# A minibinder against an Amycolatopsis anti-anti-sigma factor

The starting design was a 64-residue minibinder, two helices joined by a loop, lying across an anti-anti-sigma factor from Amycolatopsis. All structures and outcomes here were computed rather than measured, so every statement about binding is a prediction from a model of the interface.

Target sequence: MTVHPKAAPPGPGRAARVATRIGAGTVTVSVSGRLDQAGDAAVAEHLAEARRLCWGLLTVDLTGCEGLGEAALTAVREAGENAAAEGFRLSVAAGGPGIRAALDALSVRHTPAPATAGTPGVAVRVCVSRDCERRGDTAHPRHSYPFAEPGRPGQRLPSAV

Starting binder: QSVEEMFEIWKQRVKEFFARMKNMFVNGGVLKPEDFPSDEELEKMIEALREDYLEKKKEYLKNQ

Modelled complex:
């Protein structure tokens, strides 16, 4: 059973998070949770701006994402359509069946895990939903320190207070 | 144009990127201003990437 991500837009207060990591020639945008319509539009603009900093690899990590709306999905498709002309490669990671089906419908290739690991970068994590504070996770980072541990794939930087 | 000058331009563009994203998320009521690093904190984060940027940019230009 495949559910189209935009069929049931979430109400306010759902947990959602956007993280962006910018390194030399690389950008990773990670989305987790489910976005409302305003968050979806903001993520779409965020993706469009982020790809302008990239001259190597743009990674869109949706492995923790429950759903995207039409604006963010369109921004991902446009990044893929224009990657070669703009001098970068697009990598999309997706875990949930709904997101995978939406990406398939847009002919966007995707993998189970994000392409980049161990690359130094500046990371900022933004909580786009008040429910992030209510999930029982007492470590709820608002900022990330620079990503500086290239020898330990998959390790995230300690959360800033 | 030297790779050091390219880094300074790139740093400014990264700052502008985060400023635009901060305005977008804060103005939407989803995020508080304190959820973003200060300009000084962001500067330090970007400066920590200087050597990696210079090395990778030199390699990129050599191969182009």
């Amino acid at each position: 059973m495949t559910v189209h991500p935009k069929a049931a837009p979430p109400g306010p207060g759902r947990a959602a998070r956007v993280a962006t990591r910018i390194g030399a020639g690389t950008v990773t945008v990670s989305v987790s949770g489910r976005l409302d319509q305003a968050g979806d539009a903001a993520v779409a603009e965020h993706l469009a701006e982020a790809r302008r900093l990239c001259w190597g690899l743009l990674t869109v990590d949706l492995t923790g994402c429950e759903g995207l709306g039409e604006a963010a999905l369109t921004a991902v498709r446009e990044a893929g359509e224009n990657a070669a002309a703009e001098g970068f490669r697009l990598s999309v990671a997706a875990g949930g069946p709904g997101i995978r089906a939406a990406l398939d419908a847009l002919s966007v290739r995707h993998t189970p895990a994000p392409a980049t690991a161990g690359t130094p970068g500046v990371a900022v994590r933004v909580c786009v939903s008040r429910d992030c504070e209510r999930r029982g996770d007492t470590a709820h980072p608002r900022h990330s320190y620079p990503f500086a541990e290239p020898g330990r794939p998959g390790q995230r930087l300690p959360s800033a207070v | 144009q030297s790779v050091e000058e390219m880094f300074e331009i790139w740093k400014q563009r990264v700052k502008e990127f985060f400023a635009r994203m901060k305005n977008m998320f804060v103005n939407g009521g989803v995020l508080k201003p304190e959820d973003f690093p200060s300009d000084e904190e962001l500067e330090k984060m970007i400066e920590a990437l200087r050597e990696d940027y210079l090395e990778k940019k030199k390699e990129y230009l050599k191969n182009q």

The binder's first helix laid W10, V14, F17, F18, M21, M24 and F25 against target strands carrying I22, V124 and V126 and a target helix running past A42, H46 and L53. Binder R20 formed a salt bridge with target E49. The loop passed target V126 and V128, while the second helix reached from target P120 to A24 and W55.

Each trial edited the best design so far, called the current lead, and was compared with it.

## The loop and second helix

The first trial, V30S, left computed binding about level. In the binder's loop, V30 had rested against target V128, whereas the small, polar serine only grazed target G136 and T138. The binder shifted and its L31 reached target A139, which may have offset the loss. The starting design remained the current lead.

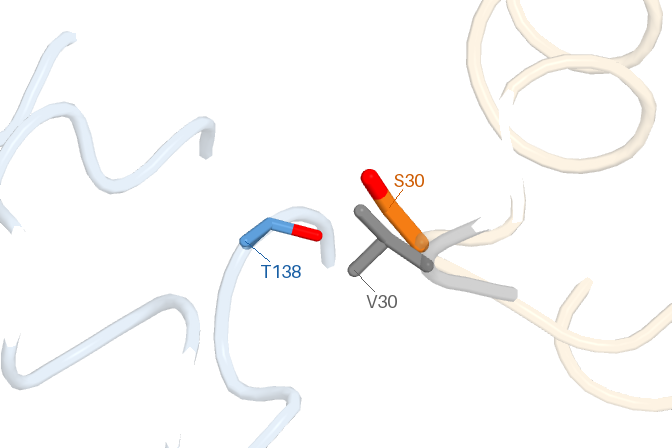
V30S near target T138, with the old side chain in gray, the new one in orange and the target in blue. Dashes in these pictures mark polar contacts in a single prediction; the text counts only contacts that most of the models share.

With K57R, computed binding went down. The lysine, on the second helix, had lain against target W55, but arginine found no lasting contact despite carrying the same charge. The binder moved, forming a salt bridge from its E16 to target R52 while also bringing its R13 near that positive residue. Losing the tryptophan contact may have been the cost, and K57 stayed.

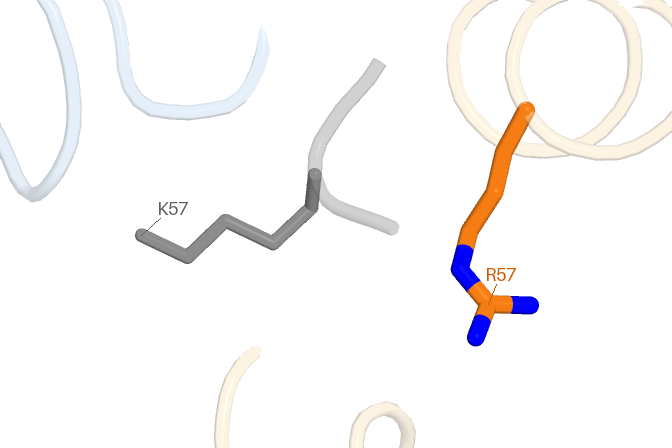
K57R, with no target residue close enough to be drawn.

M24S, V30A and L42V came together, and computed binding went up. On the first helix, serine gave up methionine's packing against target A42 and E45, only brushing the latter. A30 lost the contact with target V128, and position 42, on the second helix, had no consistent target contact before or after. The binder settled differently, but the contacts did not explain the gain, and no single edit could be credited. All three were carried forward.

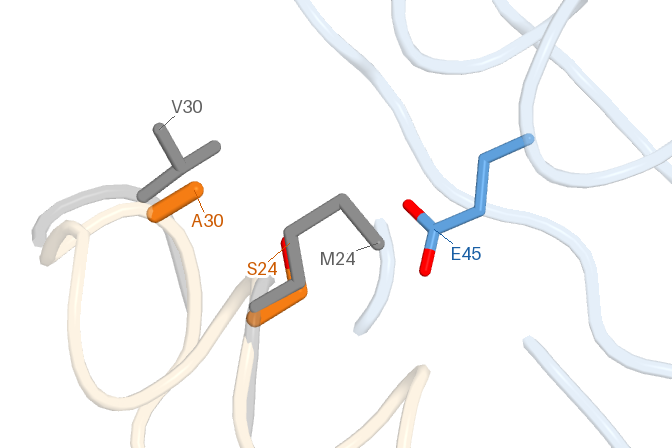
V30A and M24S, shown with target E45.

## The first helix and loop

F25Y raised computed binding. Phenylalanine, near the end of the first helix, had packed against target V126 and V128. Tyrosine still met V126 and also leaned on target H46, forming a hydrogen bond with it. A ring with a polar tip seemed well suited to this border between valines and a histidine, and Y25 joined the current lead.

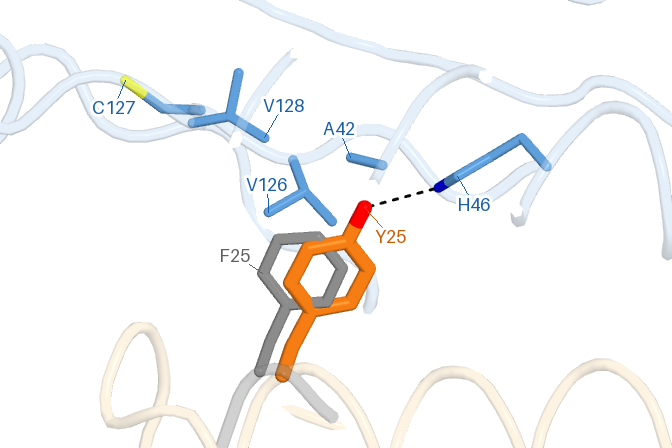
F25Y among target A42, H46, V126 and V128.

Computed binding fell with F18A. This first-helix phenylalanine had covered target V122 and V124, which alanine was too short to reach. The binder shifted, and its Y25 lost the hydrogen bond to target H46. The large side chain probably both buried the valines and steadied the helix against the target, so F18 was kept.

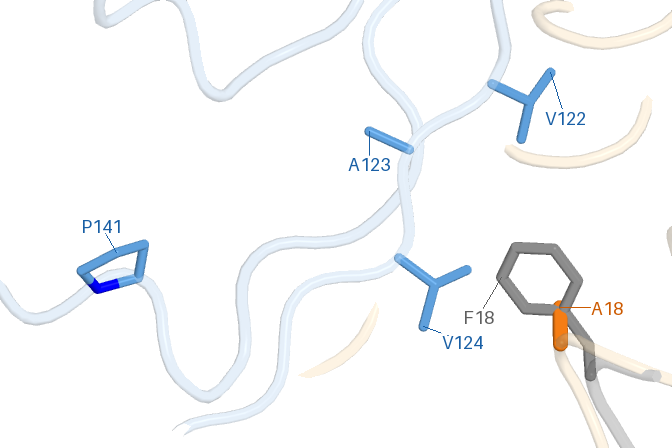
F18A beside target V122, A123, V124 and P141.

D35L made no real difference to computed binding. The loop aspartate had lacked a regular partner, while leucine touched target R142, and binder F18 and M45 picked up target P146. The added contacts brought no clear benefit, and the edit was set aside.

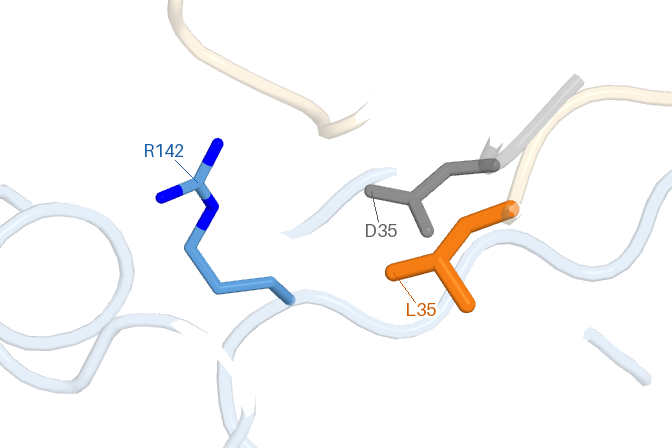
D35L next to target R142.

## Along both helices

After K57V, computed binding held steady. Valine packed against target W55 as lysine had, suggesting that this contact needed no positive charge. Binder W10 lost its hydrogen bond to the backbone of target L53, and binder Y53 left W55, without an evident penalty. The current lead kept its lysine.

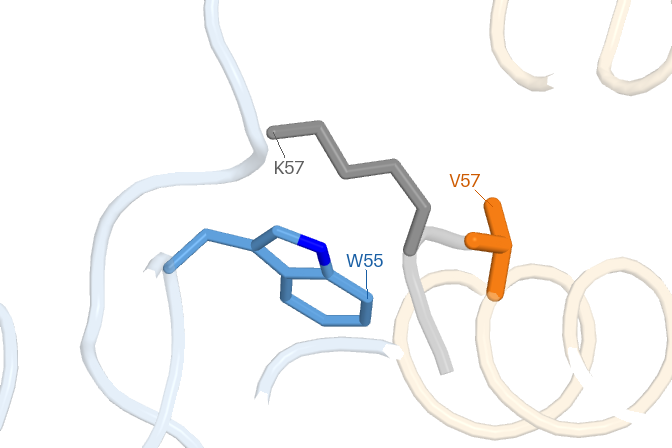
K57V against target W55.

The combination of F17M, F36L and L49Y sent computed binding sharply down. On the first helix, F17 had touched target T20, I22, E49, L53 and V124; methionine retained only I22 and E49. On the second, L49 had fitted against target P120, G121 and V122, but the bulkier tyrosine met only G121. In the loop, L36 reached target Y145 where phenylalanine had had no firm contact. Binder W10 also lost its hold on target G23 and the L53 backbone. Thinner packing at 17 and 49 was a plausible cause, though the edits could not be separated, and none was kept.

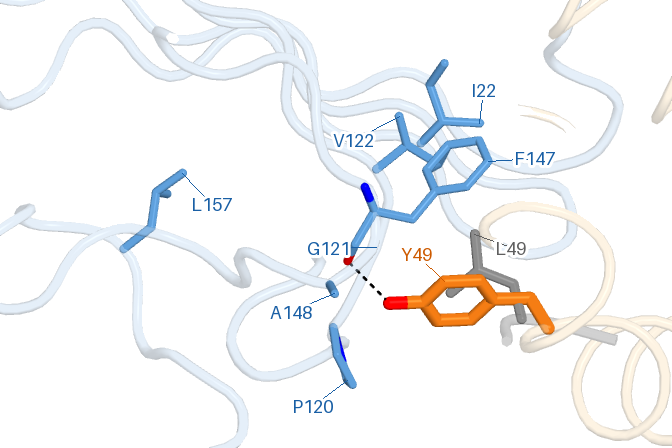
L49Y with nearby target residues, including P120, G121, V122 and F147.

S24M, restoring the original residue, pushed computed binding up. In the current lead, serine had formed a hydrogen bond with target E45. Methionine instead lay across target A42 and E45, and neighboring binder Y25 also reached A42. Covering this stretch of helix was apparently worth more than the small polar contact. M24 was carried forward alongside Y25, A30 and V42.

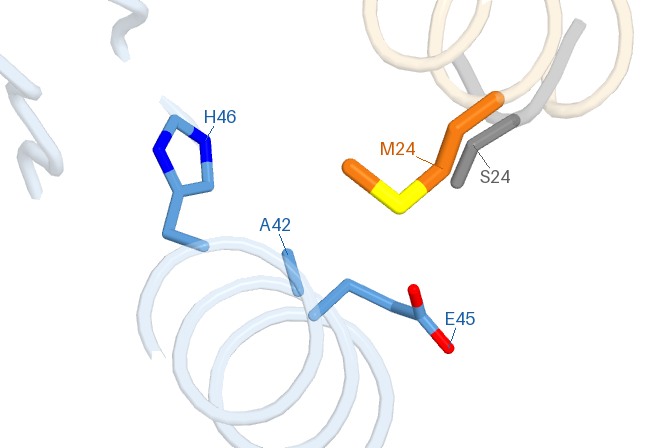
S24M beside target A42, E45 and H46.

## The second helix at target W55

Y53F produced no appreciable change in computed binding. Both rings packed against target A24 and W55, so the hydroxyl appeared dispensable. The current lead retained Y53.

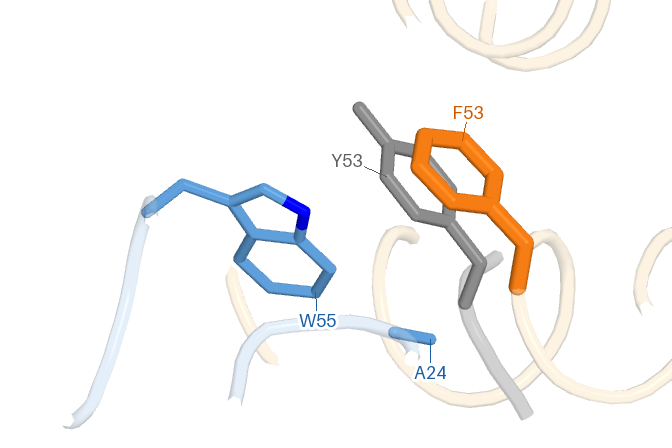
Y53F with target A24 and W55.

Computed binding was much the same with Y60L. Near the binder's C-terminus, leucine took over tyrosine's contact with target W55, suggesting that a nonaromatic hydrophobic side chain could serve here. The edit was not adopted.

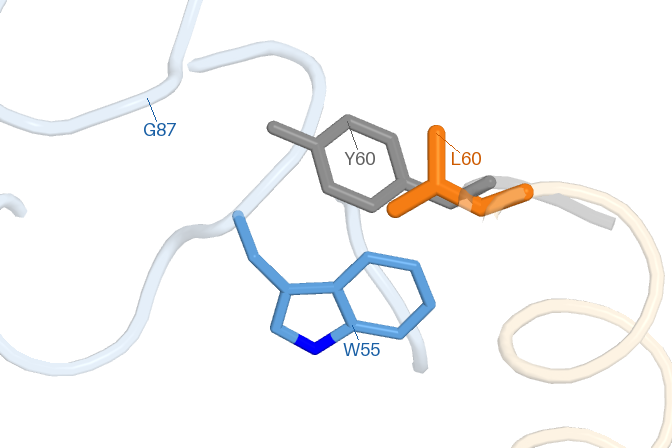
Y60L near target W55 and G87.

## The first helix near target L53

F17Y brought a large drop in computed binding. Tyrosine kept phenylalanine's contacts with target T20, I22, E49 and L53 and added a hydrogen bond to T20, but lost V124. The binder shifted, pulling its M24 and Y25 off target A42 and its K56 off target A24. Accommodating the hydroxyl in this largely hydrophobic site may have displaced the whole binder, outweighing the new bond. F17 stayed.

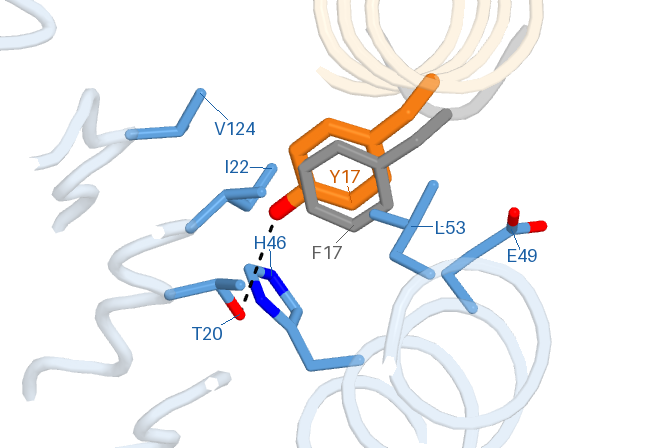
F17Y among target T20, I22, H46, E49, L53 and V124.

Swapping in histidine with R13H barely moved computed binding. Both side chains only skimmed target R52 and L53. Binder E16 gained a salt bridge to R52, but neither that nor removing a positive charge near R52 gave a clear advantage. The current lead was unchanged.

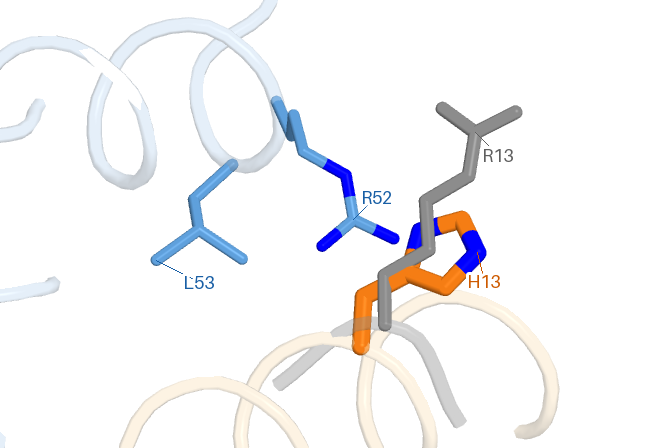
R13H near target R52 and L53.

## Around target A24 and W55

With Y53M, computed binding dropped steeply. Methionine still touched target A24 and W55, as tyrosine had, but the binder moved, its W10 leaving target G23 and its Y25 losing packing against target H46. Since phenylalanine had been tolerated, a rigid, flat ring at 53 probably helped position the binder in a way a flexible chain could not. Y53 was retained.

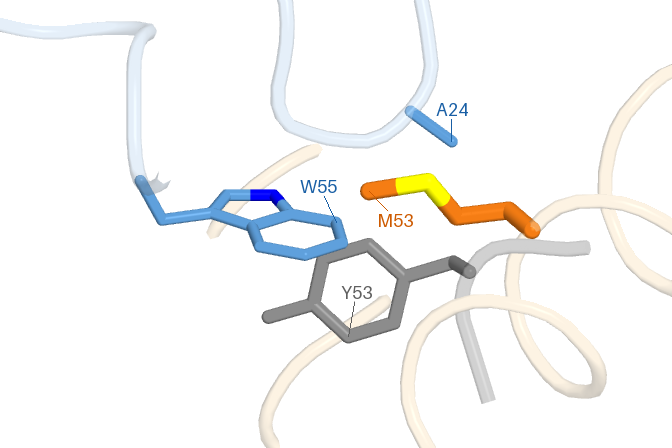
Y53M against target A24 and W55.

K57L left computed binding roughly where it was. Leucine preserved lysine's contact with target W55. As the binder shifted, its Y53 gained a hydrogen bond to W55 and its F36 met target P141, while its W10 lost target G23. These changes may have balanced out, and the edit was not kept.

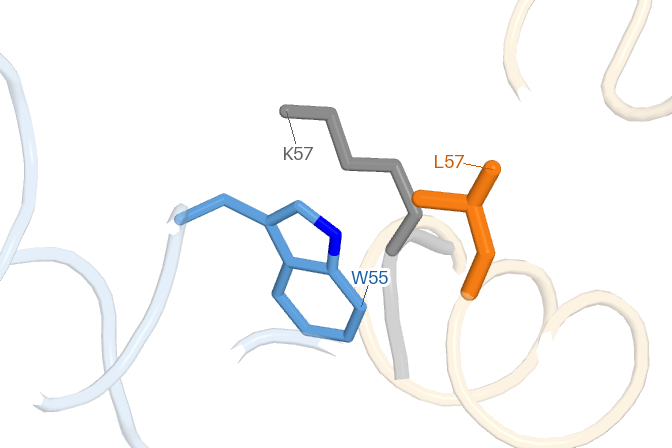
K57L beside target W55.

K57M likewise had little effect on computed binding. Methionine replaced lysine against target W55, and binder L49 picked up target V122. Every residue tried at 57 that maintained the tryptophan contact had performed similarly; only arginine, which lost it, did worse. K57 remained.

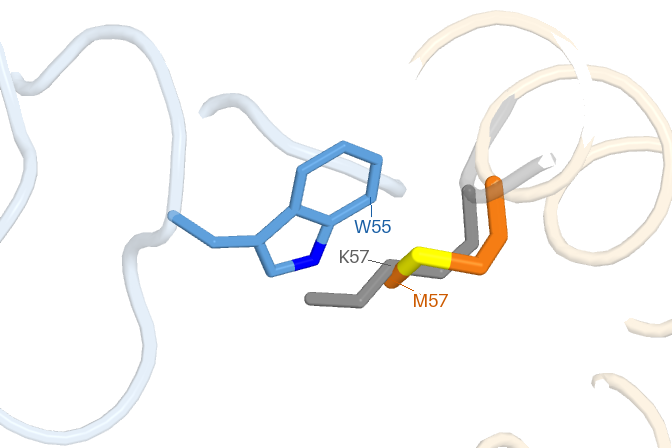
K57M with target W55.

## The first helix along the target helix

Y25L lowered computed binding. Tyrosine had spanned target A42, H46, V126 and V128 and hydrogen-bonded to H46, whereas leucine reached only V126. Binder M24 also lost target A42, and binder L31 lost target V126. Together with tyrosine's advantage over phenylalanine, this suggested that reach and a polar tip both mattered. Y25 stayed.

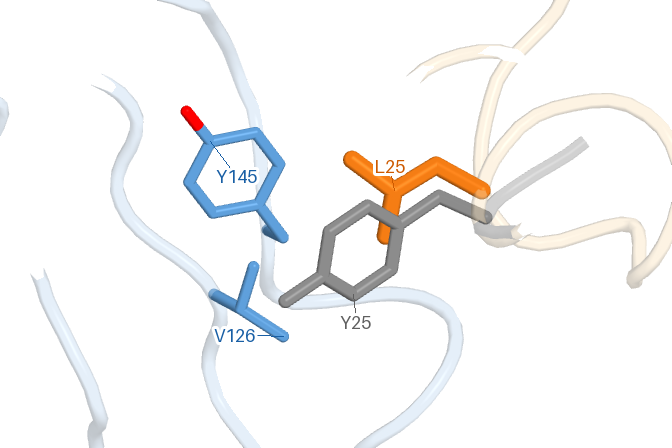
Y25L near target V126 and Y145.

R13M kept computed binding at about the same level. Methionine packed against target L53, where arginine had only brushed R52 and L53. As with histidine, this peripheral position seemed to matter little, and the edit was not adopted.

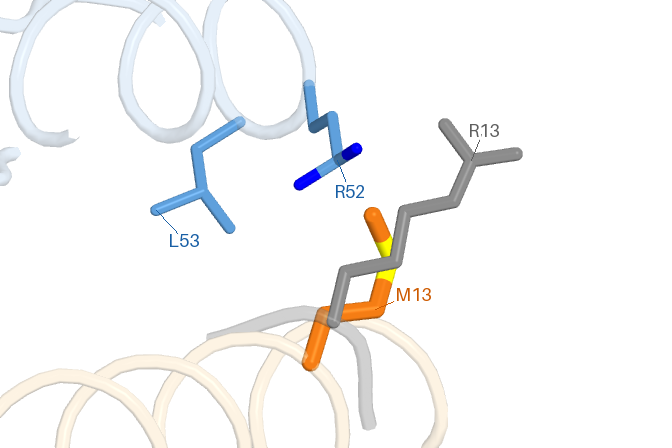
R13M alongside target R52 and L53.

## What the target wants from a binder

The best design overall was the one reached with S24M, differing from the start by F25Y, V30A and L42V. Its computed binding was far higher than the starting design's, and its interface was predicted with confidence.

Final binder: QSVEEMFEIWKQRVKEFFARMKNMYVNGGALKPEDFPSDEEVEKMIEALREDYLEKKKEYLKNQ

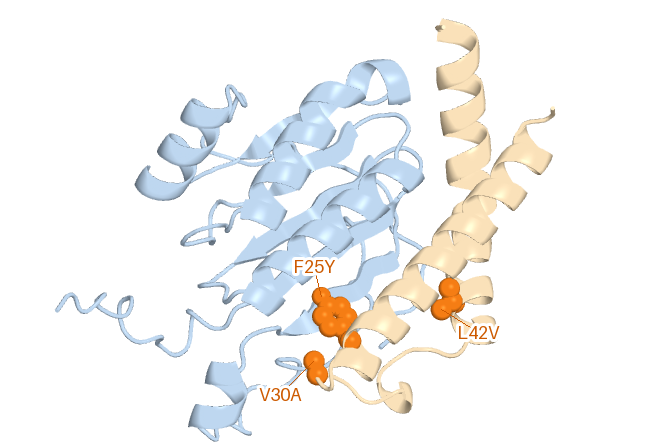
The whole final complex, with the target in pale blue, the binder in pale orange and side chains that differ from the start as orange spheres.

The predictions favored a first helix with large, mostly hydrophobic side chains: phenylalanine at 17 against target I22, L53 and V124, phenylalanine at 18 over target V122 and V124, methionine at 24 across target A42 and E45, and tyrosine at 25 linking target V126 to H46. On the second helix they favored an aromatic ring at 53, against target A24 and W55. Binder W10 and the salt bridge from binder R20 to target E49 also featured in the final interface, though neither residue was edited.

Binder positions 57 and 60 tolerated substitutions that kept contact with target W55, and the edits tried alone at 13, 30 and 35 mattered little. The models argued against alanine at 18, serine at 24, leucine at 25, methionine at 53, arginine at 57 and the F17M, F36L and L49Y combination. They also argued against tyrosine at 17: a hydroxyl was favored where it could reach target H46 with the binder in place, but not where its hydrogen bond came with lost packing elsewhere.